The target was a thioredoxin family protein from an Acidobacteriota bacterium.

Target sequence: MVMEHRGKATRGILLTIVCGLAMASSMRAAASQPIYDEHADAQQQIAEAISKASKTGRNIVLIFGANWCPDCHALDAYMHKPELARVIEQNYVVVKVDVGRFDKNLDIGKKYGVPINKGIPAIAVLDPHGKLLYAQNQGQFANARAMPYQDFAEFFARWKPKR

Starting minibinder sequence: DIIKIFEIKIKNIKTDEDAYNFSEFAHEVFQNVNLTEKQFLEIYELLEKYAKEEPEQKGIYNFFILHVERYAKKKGFKKLLKYIKQ

Structure prediction before any mutation:
């Protein structure tokens, strides 16, 4: 309830129920906020990410998904928790690849061996030169809403650049 | 009748908001309502029907079929899983 929720809970019995309703409203508002840029040139973003990654010794994480996908929003929320966000910032260049209604950027998924049709969000990890290190191939993250935060923290810790 | 509700919602998936809201609805039902294997089969068949009738949205319906499959696995619906896999 810390994040800029305007709802100072100043309401009586309705406020107890409104805490639940405000959370539902906040979830709806968060769900309406885009986390994928539907207008981005994903090929150009990946080329820029490779350049940045090679200069900083970071890996690249490609996250295939869509704004209409609640599991994609759940993954994004976990990635913004302070501990995981710090690991990601230090070790990865993130590219969010919009798949629309499974009608955009499917060729990118194919190139990196990510069968987007087996579920989203879908993840690939590249080394700093754009070489594939890991591709999700069985929809392992497509139920992100039901997965514990620790699973994602362990994944990003595992695929950090080699040292 | 929960299947009738699913049919109405599936039929009316037109926008990104509709798809998001359906996904949330289905998630809540699959998590919290003890649906039978027959009811899961009926939901699967509805999704398959609309995937055929609206081929431009086939990807959306196939995505939801994957969710039915995942919950069927969690619930141990072996007959349904064989039917889906062929």
């Amino acid at each position: 309830m810390v994040m800029e929720h305007r709802g100072k809970a100043t309401r009586g019995i309705l406020l107890t129920i409104v805490c639940g309703l405000a959370m539902a409203s906040s979830m709806r508002a968060a769900a309406s906020q885009p986390i994928y840029d539907e207008h981005a040139d994903a090929q150009q973003q990946i080329a820029e990410a490779i350049s940045k990654a090679s200069k900083t010794g970071r890996n690249i994480v490609l996250i295939f998904g869509a704004n209409w996908c609640p599991d994609c929003h759940a993954l994004d929320a976990y990635m913004h928790k302070p501990e995981l966000a710090r690991v990601i910032e230090q070790n990865y260049v993130v590219v969010k690849v919009d798949v629309g209604r499974f009608d955009k950027n499917l060729d990118i998924g194919k190139k990196y061996g990510v069968p987007i049709n087996k579920g989203i969000p879908a993840i690939a990890v590249l080394d700093p030169h754009g070489k594939l290190l890991y591709a999700q191939n069985q929809g392992q993250f497509a139920n992100a809403r039901a997965m514990p935060y620790q699973d994602f923290a362990e994944f990003f810790a595992r695929w950090k650049p080699k040292r | 009748d929960i299947i009738k509700i699913f049919e109405i919602k599936i039929k009316n998936i037109k926008t990104d908001e509709d798809a998001y809201n359906f996904s949330e609805f289905a998630h809540e039902v699959f998590q919290n309502v003890n649906l039978t294997e027959k009811q899961f089969l009926e939901i699967y068949e509805l999704l398959e029907k609309y995937a055929k009738e609206e081929p431009e949205q086939k990807g959306i319906y196939n995505f939801f079929i994957l969710h039915v499959e995942r919950y069927a696995k969690k619930k141990g619906f072996k007959k349904l899983l064989k039917y889906i896999k062929q």

All structures and binding outcomes described here were computed, not measured.

## Step 1: Asp16 and Leu66

The binder edits Asp16→Gln and Leu66→Glu sent computed binding sharply down. In the parent, Asp16 lay against target Trp68 and formed a salt bridge with target Arg101, despite the like charge of target Glu38 nearby. Leu66 rested against target Lys118. The variant could not be placed reliably, leaving the responsible edit unidentified.

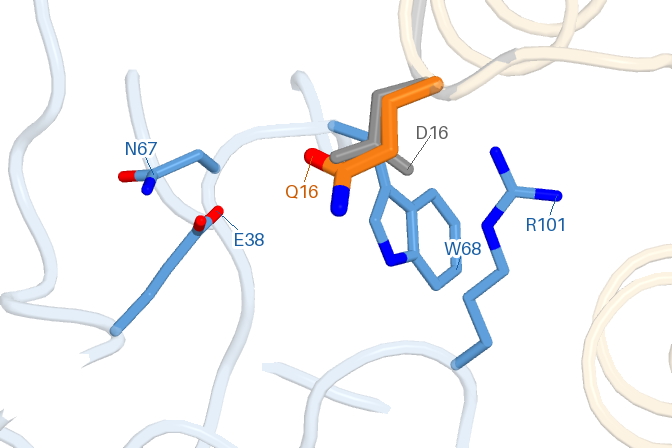
Asp16→Gln on the parent's pose near target Glu38, Trp68 and Arg101, with the old side chain gray, the new one orange and target residues blue. Throughout, dashed lines are the polar contacts of just the one model drawn; the discussion ignores those that don't recur across predictions.

## Step 2: Asn21

Asn21→Glu left computed binding essentially unchanged. Binder Asn21 had no consistent partner, whereas glutamate reached target Ala24 and formed a salt bridge with target Arg28. The added ion pair brought no evident benefit, and the edit was dropped.

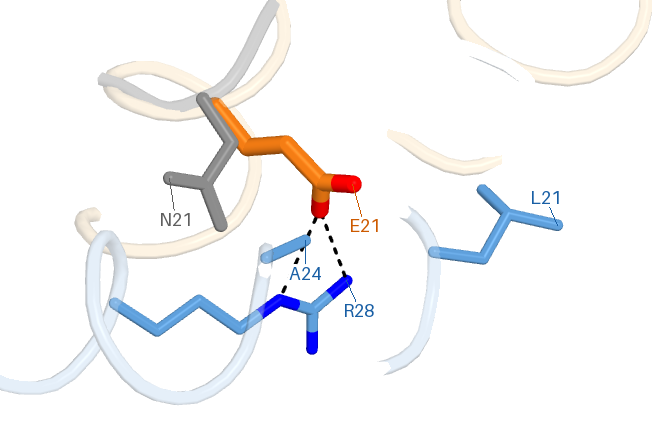
Asn21→Glu near target Leu21, Ala24 and Arg28.

## Step 3: Gly59

Gly59→Val was strongly disfavored by the calculation. The binder's glycine, in helix 4, only grazed target Arg101 and Phe102, and with valine no dependable binding arrangement emerged. A branched side chain probably lacked room where the two proteins approached each other.

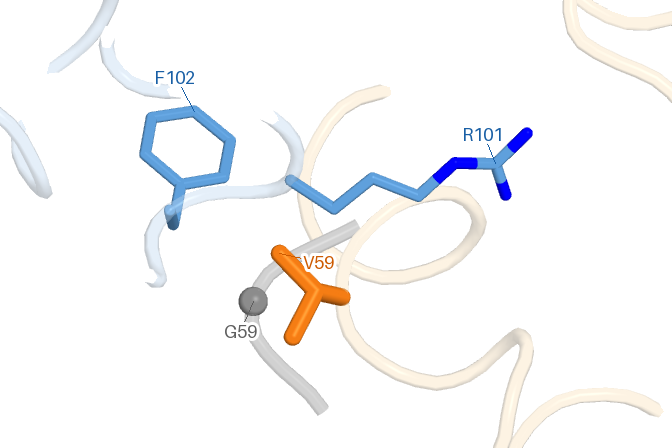
Gly59→Val beside target Arg101 and Phe102.

## Step 4: Arg70

With Arg70→Glu, the design ranked lower. Binder Arg70 had hydrogen-bonded to the backbone of target Lys118, while glutamate merely brushed target Asn143. Glutamate is shorter and cannot donate a hydrogen bond to a backbone carbonyl, which may explain the loss.

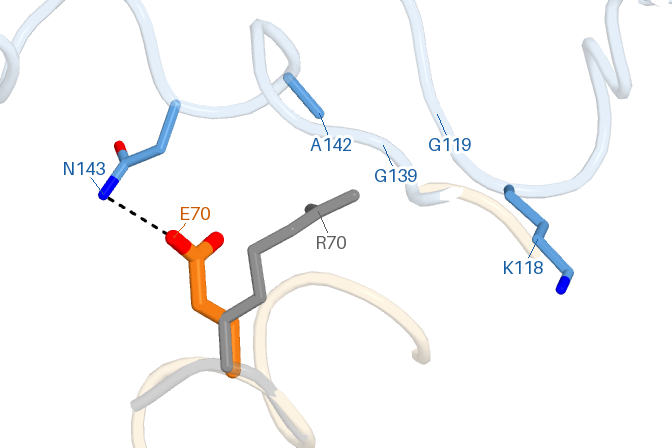
Arg70→Glu near target Lys118, Gly139 and Asn143.

## Step 5: Phe63 and Leu66

Phe63→Met and Leu66→Lys together ranked level with the parent and were not kept. Methionine retained contact with target Trp68 and Phe102 but not Ile120. Lysine gave up leucine's contact with target Lys118 for a faint one with Asn117. Neither original side chain appeared indispensable.

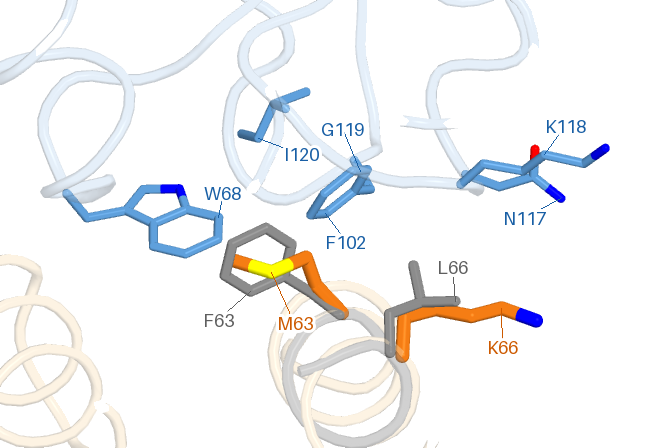
Phe63→Met and Leu66→Lys near target Trp68, Phe102, Lys118 and Ile120.

## Step 6: His27 and Phe30

The modelled interface improved greatly with His27→Phe and Phe30→Tyr, and both were carried forward. In binder helix 2, His27 had touched target Arg145, and phenylalanine extended this contact to target Ala146. A larger nonpolar ring plausibly suited the arginine's flat face and the alanine's methyl group. Binder position 30 had no consistent target contact before or after, but the edits' contributions were not separated.

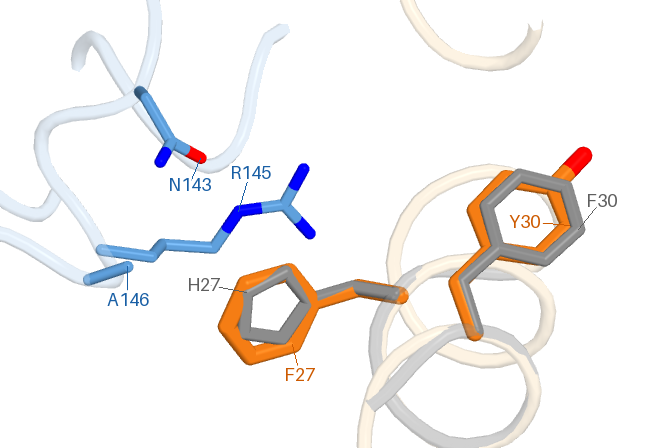
His27→Phe and Phe30→Tyr, with target Asn143, Arg145 and Ala146.

## Step 7: Tyr20

Tyr20→Phe made no appreciable difference to computed binding, so the parent stood. Both rings lay against target Ala31, Trp68, Cys69, Pro70 and His73, and only the contact with target Ala30 was lost. The binder's hydroxyl group apparently contributed little on this largely nonpolar surface.

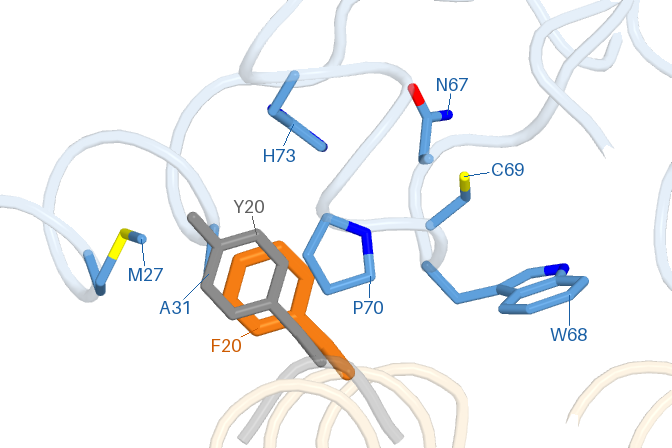
Tyr20→Phe against target Trp68, Cys69, Pro70 and His73.

## Step 8: Ile8 and Gln57

Ile8→Phe and Gln57→Phe raised computed binding, giving a new parent. Binder position 8, in helix 1, remained without a regular target partner. In a binder loop, Gln57 had hydrogen-bonded to target Arg101, whereas Phe57 leaned against it. Neighboring binder Glu56 gained a salt bridge with that arginine, and binder His67 a hydrogen bond to the target Ala142 backbone. Surrounding Arg101 with a ring and an acid may have helped, although neither edit was tested alone.

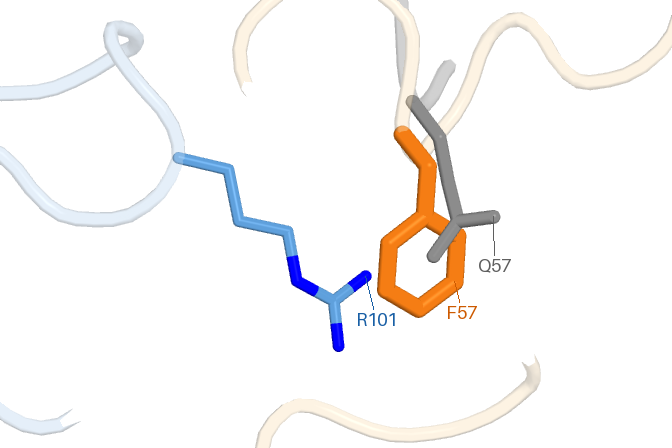
Gln57→Phe beside target Arg101.

## Step 9: Ile60 and Leu66

The design carrying Ile60→Leu and Leu66→Glu was expected to be a much weaker binder. Ile60 had touched both target Trp68 and Arg101, but leucine reached only Trp68. Glu66 only skimmed target Asn117 and Lys118, forming no salt bridge despite its complementary charge. Binder His67 and Arg70 also lost hydrogen bonds to the target backbone. Glu66 had featured in the large decline of step 1 too, making it suspect without isolating it.

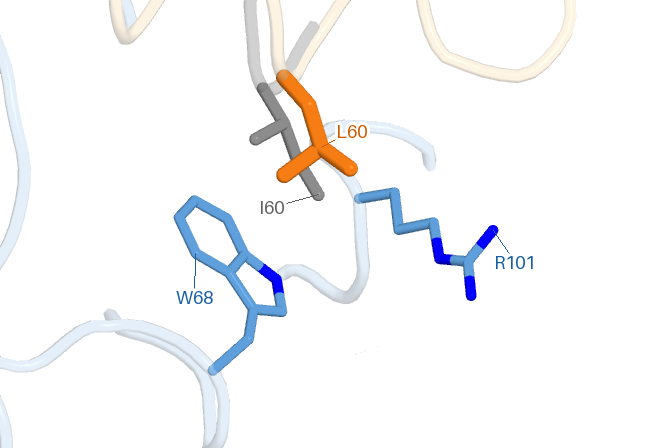
Ile60→Leu beside target Trp68 and Arg101.

## Step 10: Phe63

Phe63→His alone was favored by the calculation and entered the parent. Histidine kept the same target neighbors as phenylalanine: Trp68, Phe102, Gly119 and Ile120. A smaller, more polar ring may have fitted better beside the target's loop backbone. The contacts did not explain the gain, however, as binder His67 and Arg70 lost their hydrogen bonds to that protein.

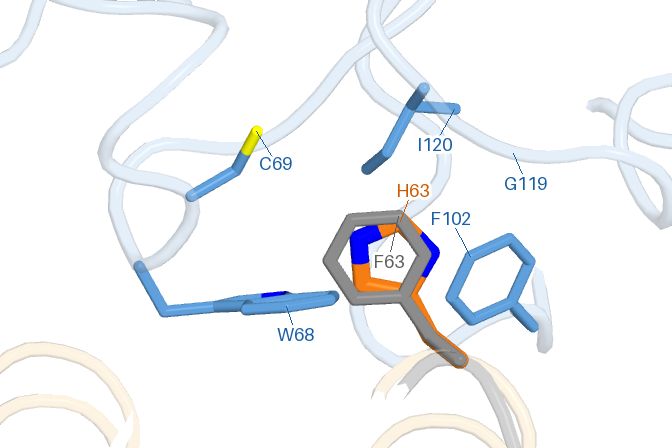
Phe63→His among target Trp68, Phe102, Gly119 and Ile120.

## Step 11: Ala19 and Gln31

Computed binding held steady with Ala19→Ile and Gln31→Glu, and neither was adopted. Isoleucine turned a marginal contact with target Trp68 into a fuller one and also reached target Arg101. Binder position 31 stayed at the fringe of target Ala146. Binder Glu56 lost its salt bridge with Arg101, possibly offsetting the added packing.

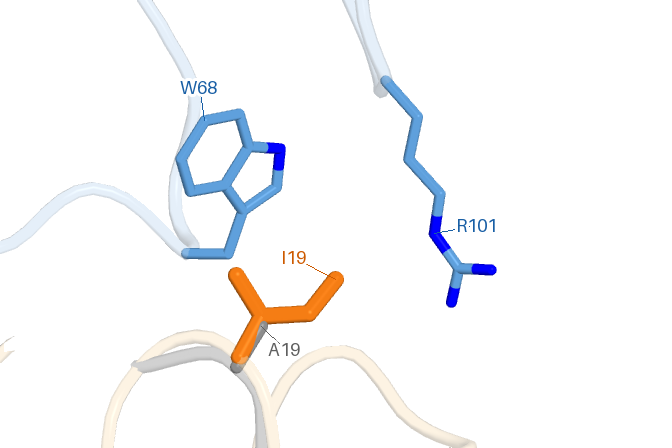
Ala19→Ile beside target Trp68 and Arg101.

## Step 12: Tyr20 and Phe27

Tyr20→Phe combined with Phe27→His ranked about the same as the parent, which was retained. Phe20 preserved the tyrosine's contacts and added target Ala31. His27 kept target Arg145 but lost Ala146. That this reversal was tolerated cautioned against crediting the gain in step 6 to Phe27 alone.

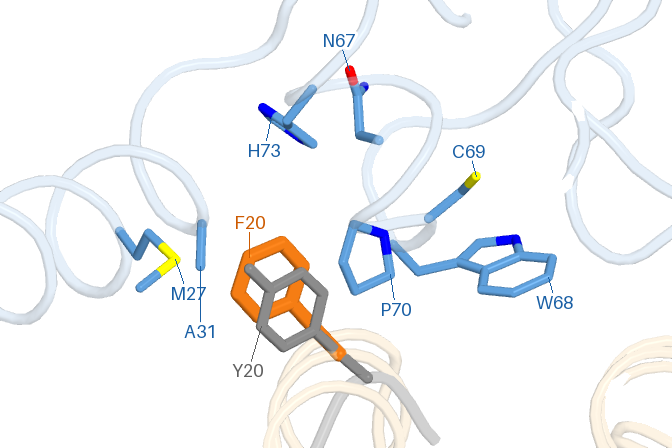
Tyr20→Phe near target Ala31, Trp68, Pro70 and His73.

## Step 13: Ala19 and Phe64

After Ala19→Lys and Phe64→Ile, the modelled interface deteriorated severely. Both original binder residues had only lightly touched target Trp68, and the variant's placement was too uncertain to assign contacts. Lysine may have been repelled by target Arg101, or removing the phenylalanine may have disturbed the binder's own packing.

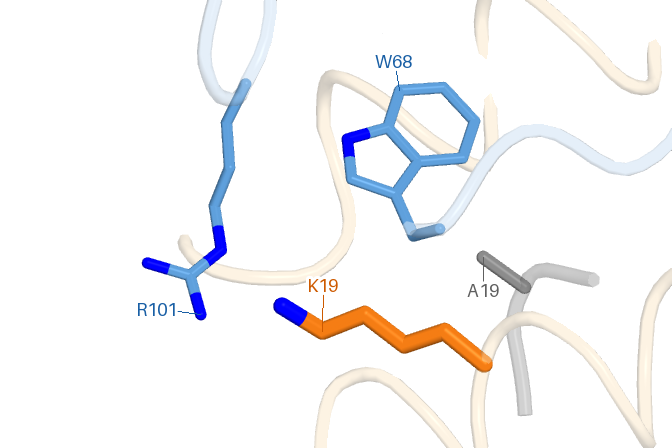
Ala19→Lys beside target Trp68 and Arg101.

## Step 14: Asp16 and Phe27

The calculation was indifferent to Asp16→Gly with Phe27→Tyr, and the pair was set aside. Glycine gave up the salt bridge with target Arg101 and most contact with Trp68, but also removed a negative charge near target Glu38. Tyr27 kept target Arg145 and Ala146 and added a hydrogen bond to the Arg145 backbone. These effects may have cancelled, or each may have been small.

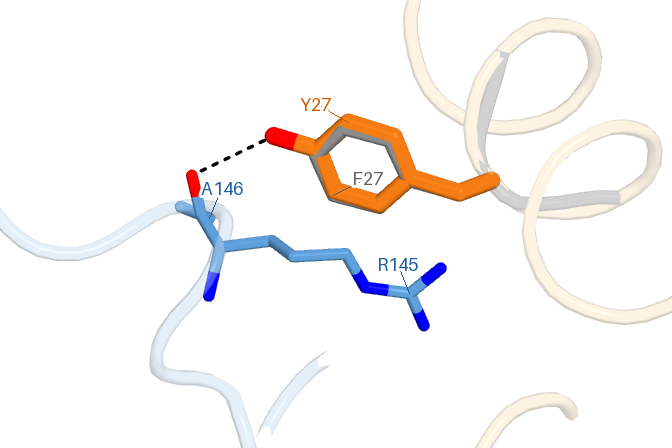
Phe27→Tyr against target Arg145 and Ala146.

## Step 15: Glu24 and Ile60

Glu24→Ile and Ile60→Gly ranked far below the parent. Ile24 still met target Pro70 but could not keep the salt bridge with target Arg145. Gly60 lacked the side chain that had spanned target Trp68 and Arg101, and binder Glu56 lost its hold on Arg101. Glycine may also have left a cavity and loosened binder helix 4.

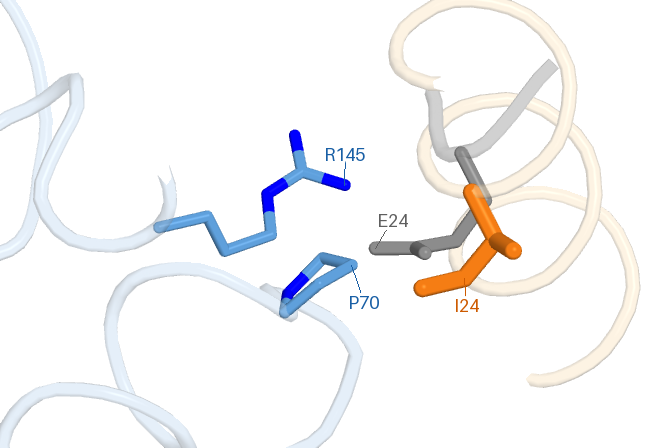
Glu24→Ile near target Pro70 and Arg145.

## Step 16: Phe27 and Glu56

Computed binding fell steeply with Phe27→Leu and Glu56→Trp. Leu27 touched target Arg145 but not Ala146. Trp56 lay against target Arg101 and made a backbone hydrogen bond to it, yet the salt bridges from binder positions 56 and 16 both vanished, as did the Phe57 contact. Since losing the Ala146 contact had been tolerated in step 12, disruption around Arg101 seemed the likelier cause.

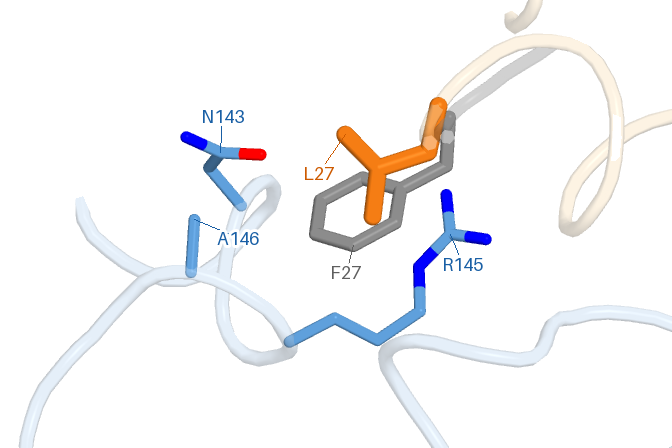
Phe27→Leu near target Asn143, Arg145 and Ala146.

## Step 17: Tyr20 and Glu56

Tyr20→Lys and Glu56→Gln produced no clear shift in rank and were not retained. Lysine kept only target Trp68 from the tyrosine's broad footprint, and glutamine replaced the salt bridge to target Arg101 with a hydrogen bond. Binder Glu24 also lost its salt bridge with target Arg145. The contacts did not explain why these losses cost so little.

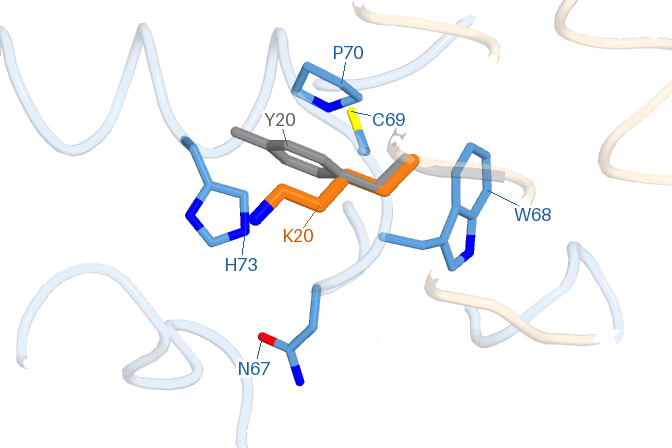
Tyr20→Lys near target Trp68, Cys69, Pro70 and His73.

## Step 18: Ser23 and Ile60

Ser23→Phe with Ile60→Asp was heavily disfavored by the calculation. Phe23 lay against target Pro70 and Arg145 and kept the backbone hydrogen bond to Arg145, but lost the one made by serine's hydroxyl. Asp60 formed a salt bridge with target Arg101 while binder Glu56 lost its own. Crowding at position 23 or burial of a charge against target Trp68 could each have contributed.

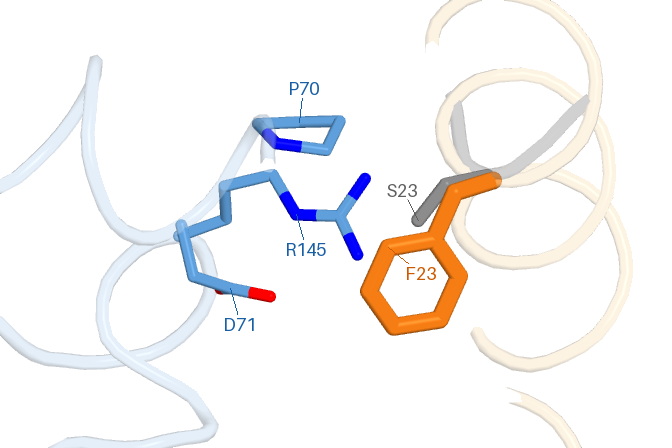
Ser23→Phe near target Pro70, Asp71 and Arg145.

## Final design and target preferences

The best design came from step 10 and carried Ile8→Phe, His27→Phe, Phe30→Tyr, Gln57→Phe and Phe63→His. It ranked far above the starting design, and its interface was predicted with confidence.

Final sequence: DIIKIFEFKIKNIKTDEDAYNFSEFAFEVYQNVNLTEKQFLEIYELLEKYAKEEPEFKGIYNHFILHVERYAKKKGFKKLLKYIKQ

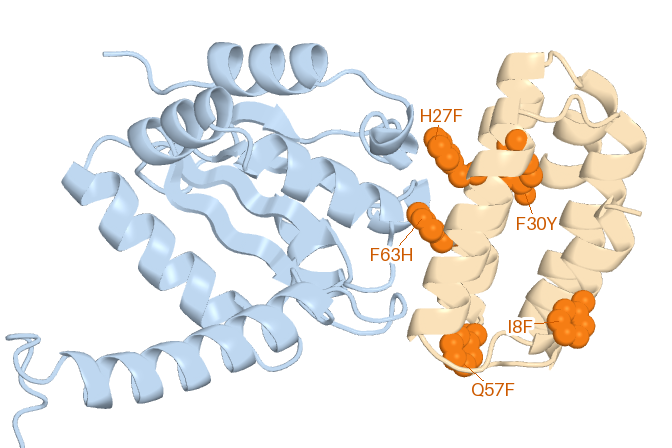
The final complex, with the target pale blue, the binder pale orange and side chains that differ from the start as orange spheres.

The predictions favor a binder that covers target Trp68 and Pro70 while engaging target Arg101 and Arg145. Around Trp68, they favor histidine at binder position 63, isoleucine at 60 and glycine at 59. Each arginine was met by both a ring and an acid: binder Phe57 and Glu56, joined by Asp16, at Arg101, and binder Phe27 and Glu24 at Arg145, where Ser23 added hydrogen bonds. Binder Leu66 and Arg70 completed the interface at target Lys118 and Asn143. Positions 16, 20 and 27 accepted some alternatives, and extra contacts or salt bridges did not reliably raise computed binding.

The clearest changes to avoid are valine at binder position 59 and glutamate at 70, each disfavored by the calculation on its own. Evidence from paired edits also argues, less directly, against replacing Ile60 or Phe64, and against glutamate at 66, tryptophan at 56, lysine at 19, phenylalanine at 23 and isoleucine at 24.